Biochemist: The target is a WWE domain-containing protein from Mucorineae: MAVEWVYASGSNWVRFDVESQHIIEELWLRDAATWFNSQSFRGPVYVDTSEMVVMYGSTAYTIARRSL

The starting binder is an antibody Fv, numbered sequentially along each chain: VH: QVQLVQSGAEVKKPGASVKVSCKASGYTFTNGGMHWVRQAPGQGLEWMGRIYPNDGDTKYAPRLQDRVTMTRDTSTSTVYMELSSLRSEDTAVYYCARGSFGRGGLFIYWGQGTTVTVSS VL: DVVMTQSPLSLPVTLGQPASISCKSSQSLYFGGYDPQLNWFQQRPGQSPRRLIYEISNRDSGVPDRFSGSGSGTDFTLKISRVEAEDVGVYYCMQRYQSPYTFGQGTRLEIK

Structure prediction before any mutation:
Amino acid sequence: MAVEWVYASGSNWVRFDVESQHIIEELWLRDAATWFNSQSFRGPVYVDTSEMVVMYGSTAYTIARRSL
Amino acid sequence: QVQLVQSGAEVKKPGASVKVSCKASGYTFTNGGMHWVRQAPGQGLEWMGRIYPNDGDTKYAPRLQDRVTMTRDTSTSTVYMELSSLRSEDTAVYYCARGSFGRGGLFIYWGQGTTVTVSS
Amino acid sequence: DVVMTQSPLSLPVTLGQPASISCKSSQSLYFGGYDPQLNWFQQRPGQSPRRLIYEISNRDSGVPDRFSGSGSGTDFTLKISRVEAEDVGVYYCMQRYQSPYTFGQGTRLEIK
Repeated sequence: MAVEWVYASGSNWVRFDVESQHIIEELWLRDAATWFNSQSFRGPVYVDTSEMVVMYGSTAYTIARRSL
Repeated sequence: QVQLVQSGAEVKKPGASVKVSCKASGYTFTNGGMHWVRQAPGQGLEWMGRIYPNDGDTKYAPRLQDRVTMTRDTSTSTVYMELSSLRSEDTAVYYCARGSFGRGGLFIYWGQGTTVTVSS
Repeated sequence: DVVMTQSPLSLPVTLGQPASISCKSSQSLYFGGYDPQLNWFQQRPGQSPRRLIYEISNRDSGVPDRFSGSGSGTDFTLKISRVEAEDVGVYYCMQRYQSPYTFGQGTRLEIK
């Protein structure tokens, strides 16, 4: 089943780059959290799928998993 | 402030079911998962599973997946854990727990616990 | 499942003395070279668990600095530099490397 990962930017949902999406999907399947370098943010992010959050610097964005 | 308030103690007979509620306040209910952890008398902690309130998606510990069901009601900001086919070894305190929005969040906030006693 | 093994299971300590609790995982808890969320919890008698430490060594707000966490790979340690009466309770390590999240068996700390 195809899925996508997105983050909330203002009133819009923005799709993560493909590599970030692969890492986030692995975190989701394991209910885990980690830091990784994301092309979408051009730097390190913290993603916690239990809280459905991505942190970049001090800013938190809601994330979501959607079926395609 | 974040609060998780659980329903009161339950006494059940073997073979029955129990449904424990956890009402959340002080945060956006749909912004993360709600987890259930239980503790039998004098024993350690056992993770039971979690639900994402935004879409109702669940994952259960393999040991319990045949008997546990988690649901939510977004209109009341409440999650429910139902355990069926109760046995004496299901006697435990049941906790709901969640994190905070941000870094390092998992299991910062805990409900007060709900005692479920299964006896003949 | 990732098995978490604590030792000792019972830890009597004289007030003011240090205490050390070991936690070992059945596999490495690192994801992609980044620190895992290896957490420590305290449960005082009659209370809900309270998180003390997240990501191996980070103290939560309000946790006294006499508590410290360390470790890497599969071996983790919680230390209390000087035990106080309020520290009585059971201490659990927990991995969130993958679900099902699993706790150590618990270490009961008591004053002798």

How does it sit?

Structural biologist: All structures and outcomes here are computed predictions, with no binding measured. Both antibody chains surround target Asp31, while CDR-H3 lies across strands bearing target Trp35, Tyr46 and Val53, and CDR-L1 meets a helix.

Biochemist: With that as the template, what about heavy Gly33→Tyr plus light Arg96→Leu?

Structural biologist: That variant comes out behind in the prediction. In CDR-L3, leucine gives up arginine's salt bridge to target Asp48 and hydrogen bond to the target Asp31 backbone. The CDR-H1 tyrosine reaches Asp48 instead, and the pose shifts. Either swap could be responsible.

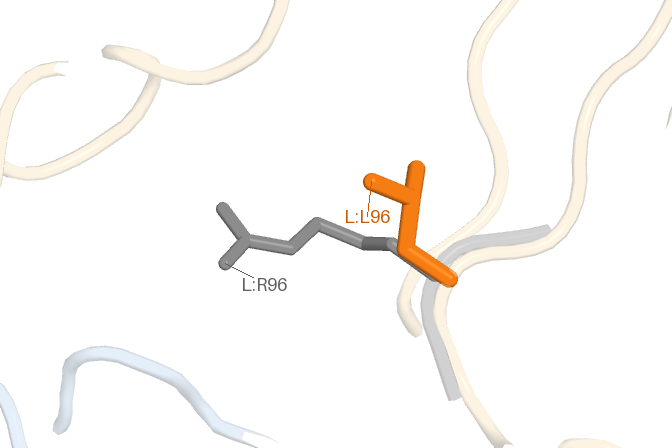
Light Arg96→Leu, with the old binder overlaid on the new pose, shows the old side chain gray and the new orange; target residues, blue elsewhere, are too distant to appear. Here and below, any dashes link polar atoms that lie close in one sampled model; only those that persist from model to model count as bonds in the text.

Biochemist: Heavy Lys59→Trp with light Tyr34→Val?

Structural biologist: The pair underperforms badly in silico. The CDR-H2 lysine's salt bridge to target Asp31 is impossible for tryptophan, whereas the CDR-L1 tyrosine only grazes the target. I suspect the lost charge, but the variant has no reliable pose.

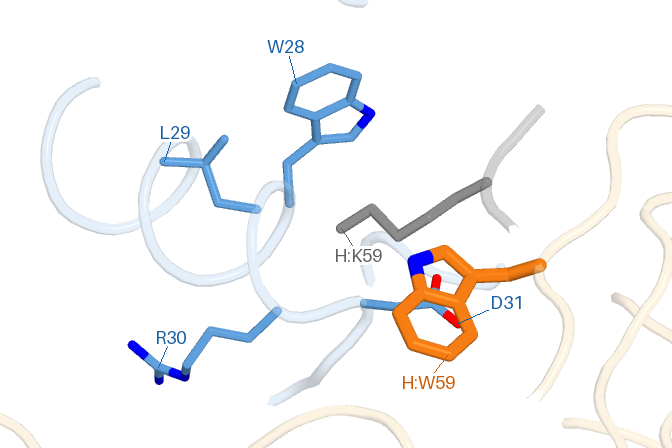
Heavy Lys59→Trp is shown with target Leu29 and Asp31.

Biochemist: Heavy Gly99→Ala?

Structural biologist: It is predicted to be deleterious. This CDR-H3 glycine hydrogen-bonds through its backbone to target Glu51, while alanine merely rests against that residue. The methyl probably obstructs the close approach.

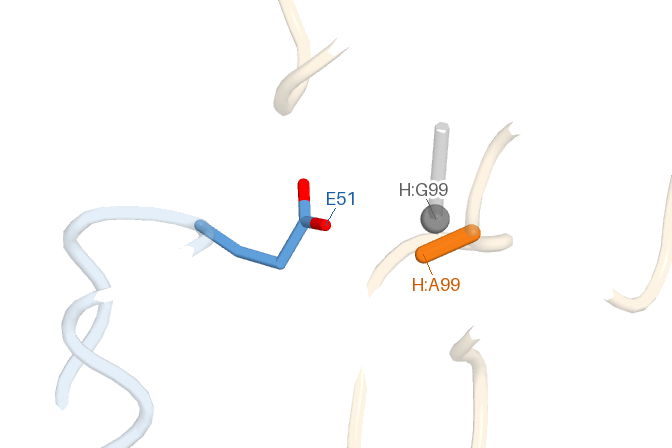
Heavy Gly99→Ala appears beside target Glu51.

Biochemist: Heavy Arg103→Asn, in the same loop?

Structural biologist: It underperforms in silico. Arginine lies against target Trp35 and Tyr46, but asparagine just brushes target Met55, apparently too short to cover those rings.

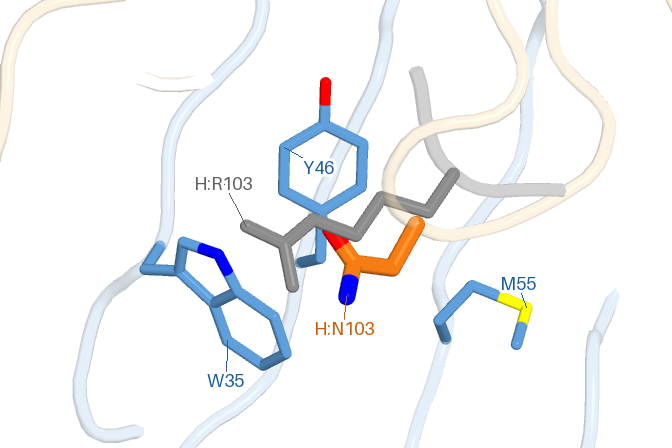
Heavy Arg103→Asn is shown with target Trp35, Tyr46 and Met55.

Biochemist: What does light Ser99→Glu do?

Structural biologist: It is predicted to destabilize the complex severely. This CDR-L3 serine hydrogen-bonds to target Asp31 and, backbone to backbone, to target Arg30. The variant cannot be placed confidently, plausibly because glutamate crowds and repels the aspartate.

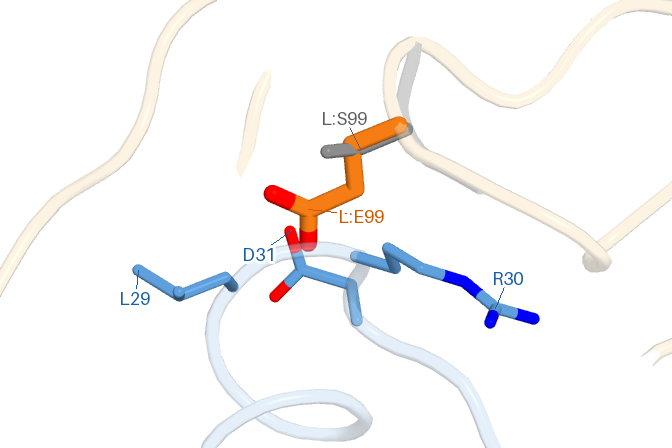
Light Ser99→Glu is overlaid on the earlier pose beside target Arg30 and Asp31.

Biochemist: And heavy Arg103→Tyr?

Structural biologist: Tyrosine comes out ahead in the prediction and enters the template. It keeps arginine's contacts with target Trp35 and Tyr46, adds target Met55, and hydrogen-bonds to the target Gly57 backbone. A ring with a polar tip seems to suit this largely hydrophobic patch.

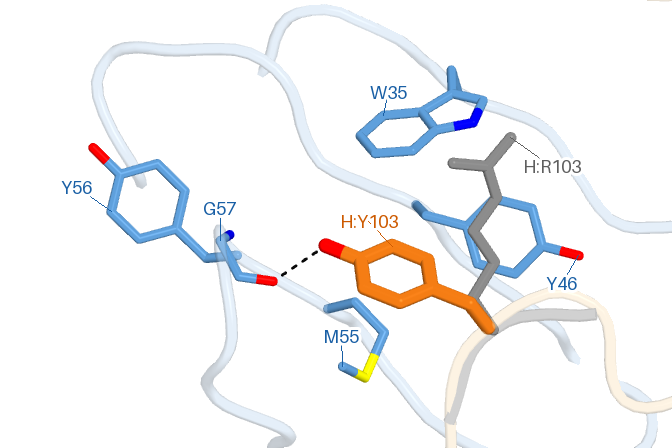
Heavy Arg103→Tyr appears with target Trp35, Tyr46, Met55 and Gly57.

Biochemist: Heavy Tyr103→Met?

Structural biologist: Methionine underperforms the new template in silico. It touches the same three target side chains but loses the bond to target Gly57, suggesting that hydrophobic contact alone is not enough.

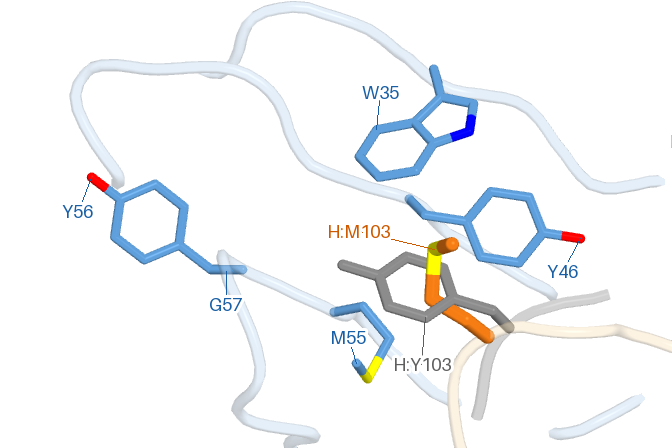
Heavy Tyr103→Met appears with target Trp35, Tyr46, Met55 and Gly57.

Biochemist: Heavy Tyr103→Gln?

Structural biologist: That falls far behind in the prediction. Glutamine holds none of tyrosine's contacts, and light Glu55 loses its hydrogen bond to target Tyr46. A flexible amide is probably a poor match for this patch.

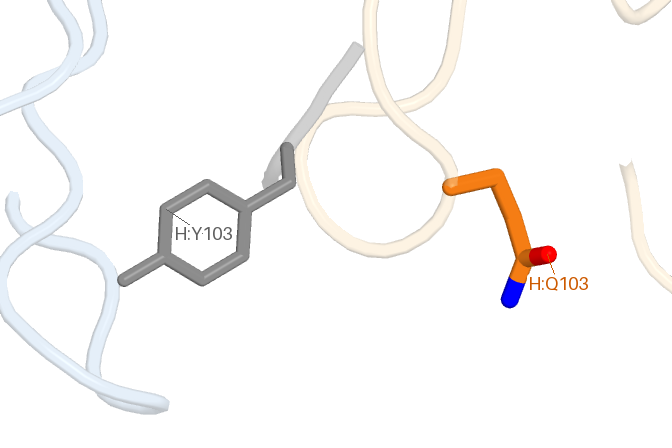
Heavy Tyr103→Gln is shown with the old binder on the new pose and no target residue near enough to draw.

Biochemist: Light Tyr30→Val with light Pro36→Asn, both in CDR-L1?

Structural biologist: Together they are predicted to be beneficial, and both join the template. Neither old residue contacts the target steadily, nor does valine, and asparagine only skims target Ala33, Thr34, Trp35 and Tyr46. These contacts neither explain the gain nor assign it to one swap.

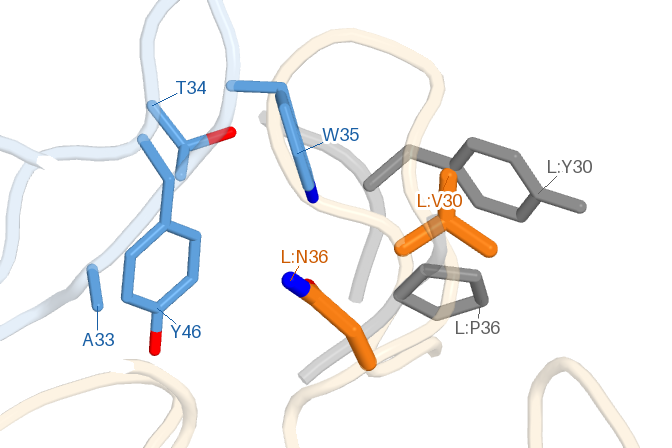
Light Pro36→Asn and Tyr30→Val are shown with target Ala33, Thr34, Trp35 and Tyr46.

Biochemist: Light Phe31→Lys, also in that loop?

Structural biologist: This swap is predicted to be strongly deleterious. Phenylalanine nestles against target Leu27, Arg30 and Thr34. Lysine trades that packing for a positive charge near Arg30, which likely repels it.

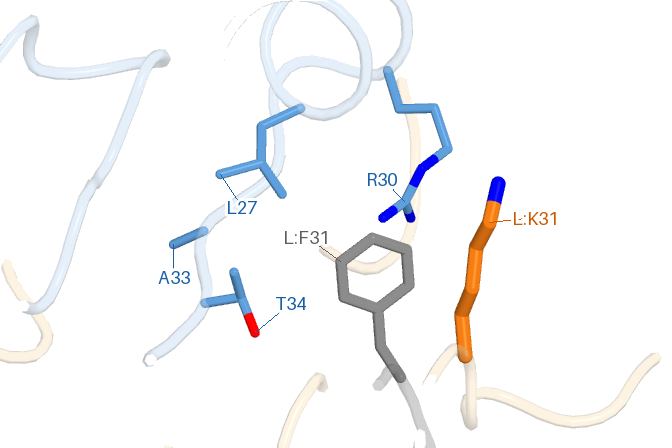
Light Phe31→Lys appears beside target Leu27, Arg30 and Thr34.

Biochemist: How about light Ser99→Arg?

Structural biologist: In silico it underperforms by a wide margin. Arginine keeps the backbone bond to target Arg30, and gains a salt bridge to target Asp31 and a bond to the target Leu29 backbone. But heavy Lys59 loses those same two interactions, so arginine seems to displace an existing partner.

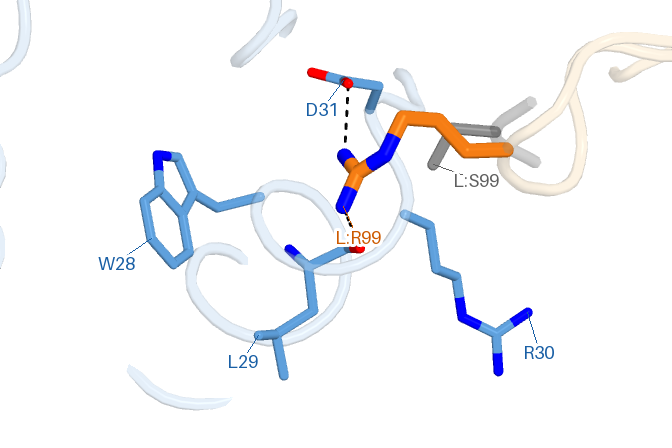
Light Ser99→Arg is shown with target Leu29, Arg30 and Asp31.

Biochemist: Light Phe31→Thr plus light Ser99→His?

Structural biologist: The prediction puts this variant far behind. Of phenylalanine's contacts, threonine retains only target Thr34, and histidine loses serine's hydrogen bonds to target Arg30 and Asp31. Both losses may contribute.

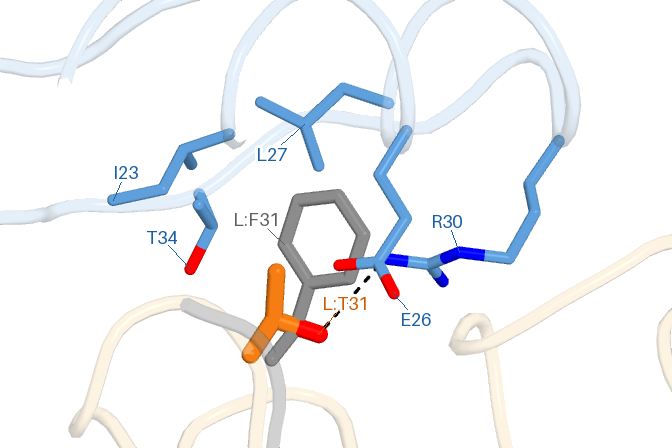
Light Phe31→Thr, with the old binder on the new pose, appears beside target Leu27, Arg30 and Thr34.

Biochemist: Light Tyr101→Leu?

Structural biologist: It is predicted to destabilize the complex. This CDR-L3 tyrosine leans on target Asp31 and hydrogen-bonds to its backbone. Leucine, shorter and without a hydroxyl, hardly reaches it.

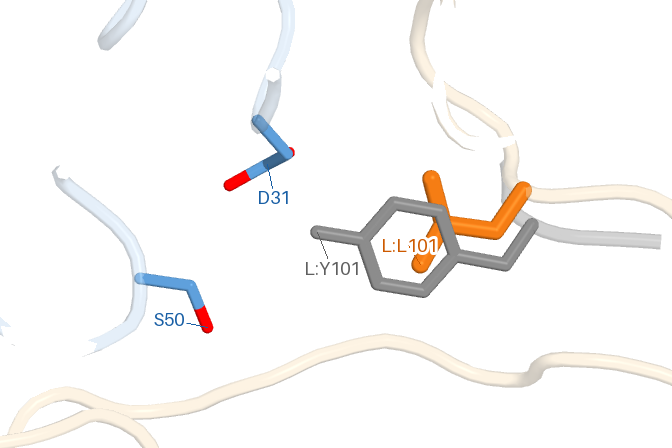
Light Tyr101→Leu is shown with target Asp31 and Ser50.

Biochemist: Light Arg96→Pro?

Structural biologist: Proline is predicted to be highly deleterious, and no dependable pose emerges. In the template, arginine bonds to the target Asp31 backbone, lies along target Ala32 and Ala33, and pairs with target Asp48. Proline lacks the charge and reach, and may distort the loop.

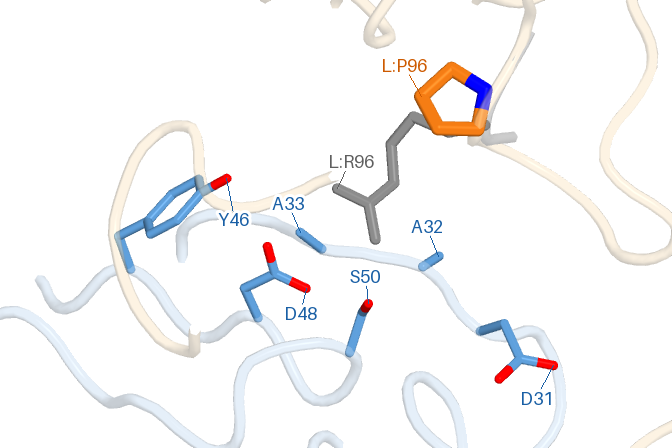
Light Arg96→Pro is overlaid on the earlier pose near target Asp31, Ala32, Ala33 and Asp48.

Biochemist: Heavy Lys59→Glu with light Tyr34→Phe?

Structural biologist: They come out far behind in the prediction, with the pose uncertain. Glutamate puts a negative charge where lysine pairs with target Asp31, while phenylalanine preserves the ring that now rests on target Trp35. Repulsion is the likelier cause, though neither swap is isolated.

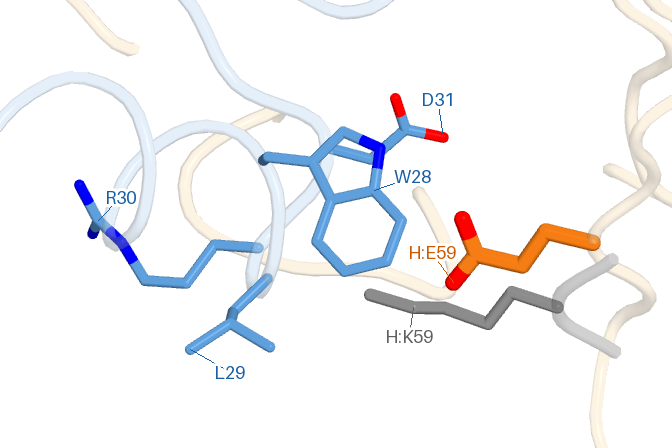
Heavy Lys59→Glu appears with target Leu29 and Asp31.

Biochemist: Heavy Gly33→Ala?

Structural biologist: This variant outperforms the template in silico and replaces it. Glycine and alanine make the same backbone hydrogen bond with target Ser50, so the contacts offer no explanation. Alanine might stiffen CDR-H1.

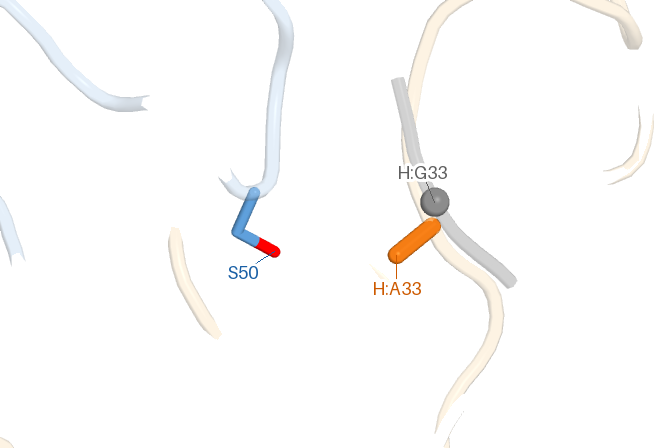
Heavy Gly33→Ala is shown beside target Ser50.

Biochemist: Heavy Asn31→Trp with heavy Tyr103→Val?

Structural biologist: The pair is predicted to destabilize the complex greatly. In CDR-H1, asparagine's marginal contacts give way to no lasting ones. Valine keeps target Trp35 and Tyr46 but misses Met55 and Gly57, and heavy Phe101 slips off target Tyr61 and Thr62. The blame cannot be divided between the swaps.

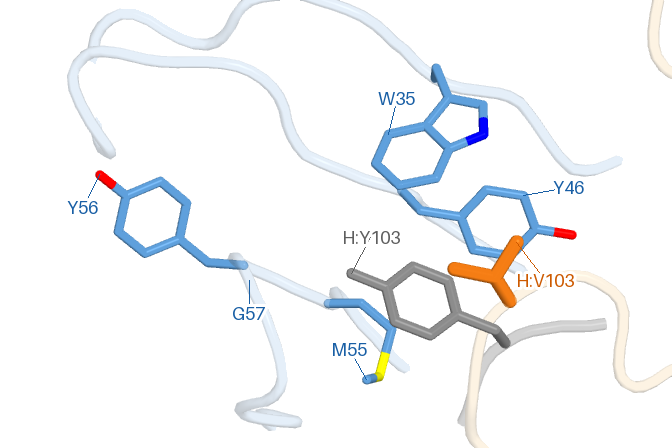
Heavy Tyr103→Val appears with target Trp35, Tyr46, Met55 and Gly57.

Biochemist: Which variant ranks best overall?

Structural biologist: The one carrying heavy Gly33→Ala and Arg103→Tyr with light Tyr30→Val and Pro36→Asn. It comes out far ahead of the start in the prediction, with a confidently modelled interface: VH: QVQLVQSGAEVKKPGASVKVSCKASGYTFTNGAMHWVRQAPGQGLEWMGRIYPNDGDTKYAPRLQDRVTMTRDTSTSTVYMELSSLRSEDTAVYYCARGSFGYGGLFIYWGQGTTVTVSS VL: DVVMTQSPLSLPVTLGQPASISCKSSQSLVFGGYDNQLNWFQQRPGQSPRRLIYEISNRDSGVPDRFSGSGSGTDFTLKISRVEAEDVGVYYCMQRYQSPYTFGQGTRLEIK

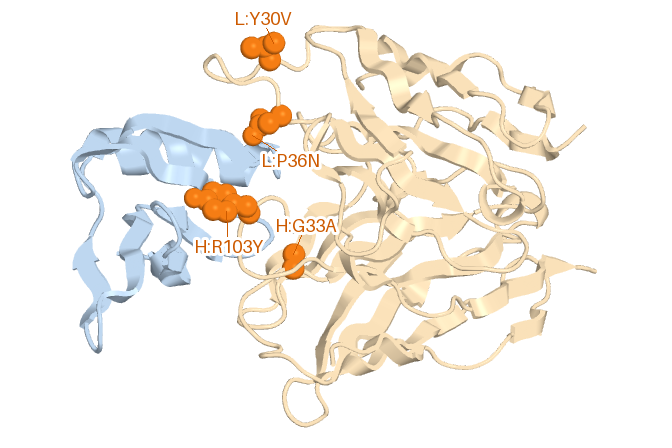
The whole complex shows the target pale blue, the binder pale orange, and side chains differing from the start as orange spheres.

Biochemist: So what does this target want from a binder?

Structural biologist: The predictions favor positive charges facing its acids: heavy Arg50 and Lys59 at target Asp31, light Arg96 at target Asp48, and heavy Arg98 at target Glu51, although the two heavy arginines are never varied. Around target Asp31, they also favor hydroxyls, from a small light Ser99 and a longer light Tyr101.

Aromatic rings suit the packing surfaces: light Phe31 against the helix, and heavy Tyr103 over target Trp35, Tyr46 and Met55, bonding to target Gly57. Heavy Tyr52 and Phe101 add packing, with no alternatives compared. Where the binder's backbone makes the bond, small residues fare best, as with heavy Gly99 and Ala33.

The predictions disfavor acids near target Asp31, lysine in place of light Phe31, bulk at light position 99, and amides at heavy position 103. Even a new salt bridge can be a poor trade when it takes a neighbor's partner.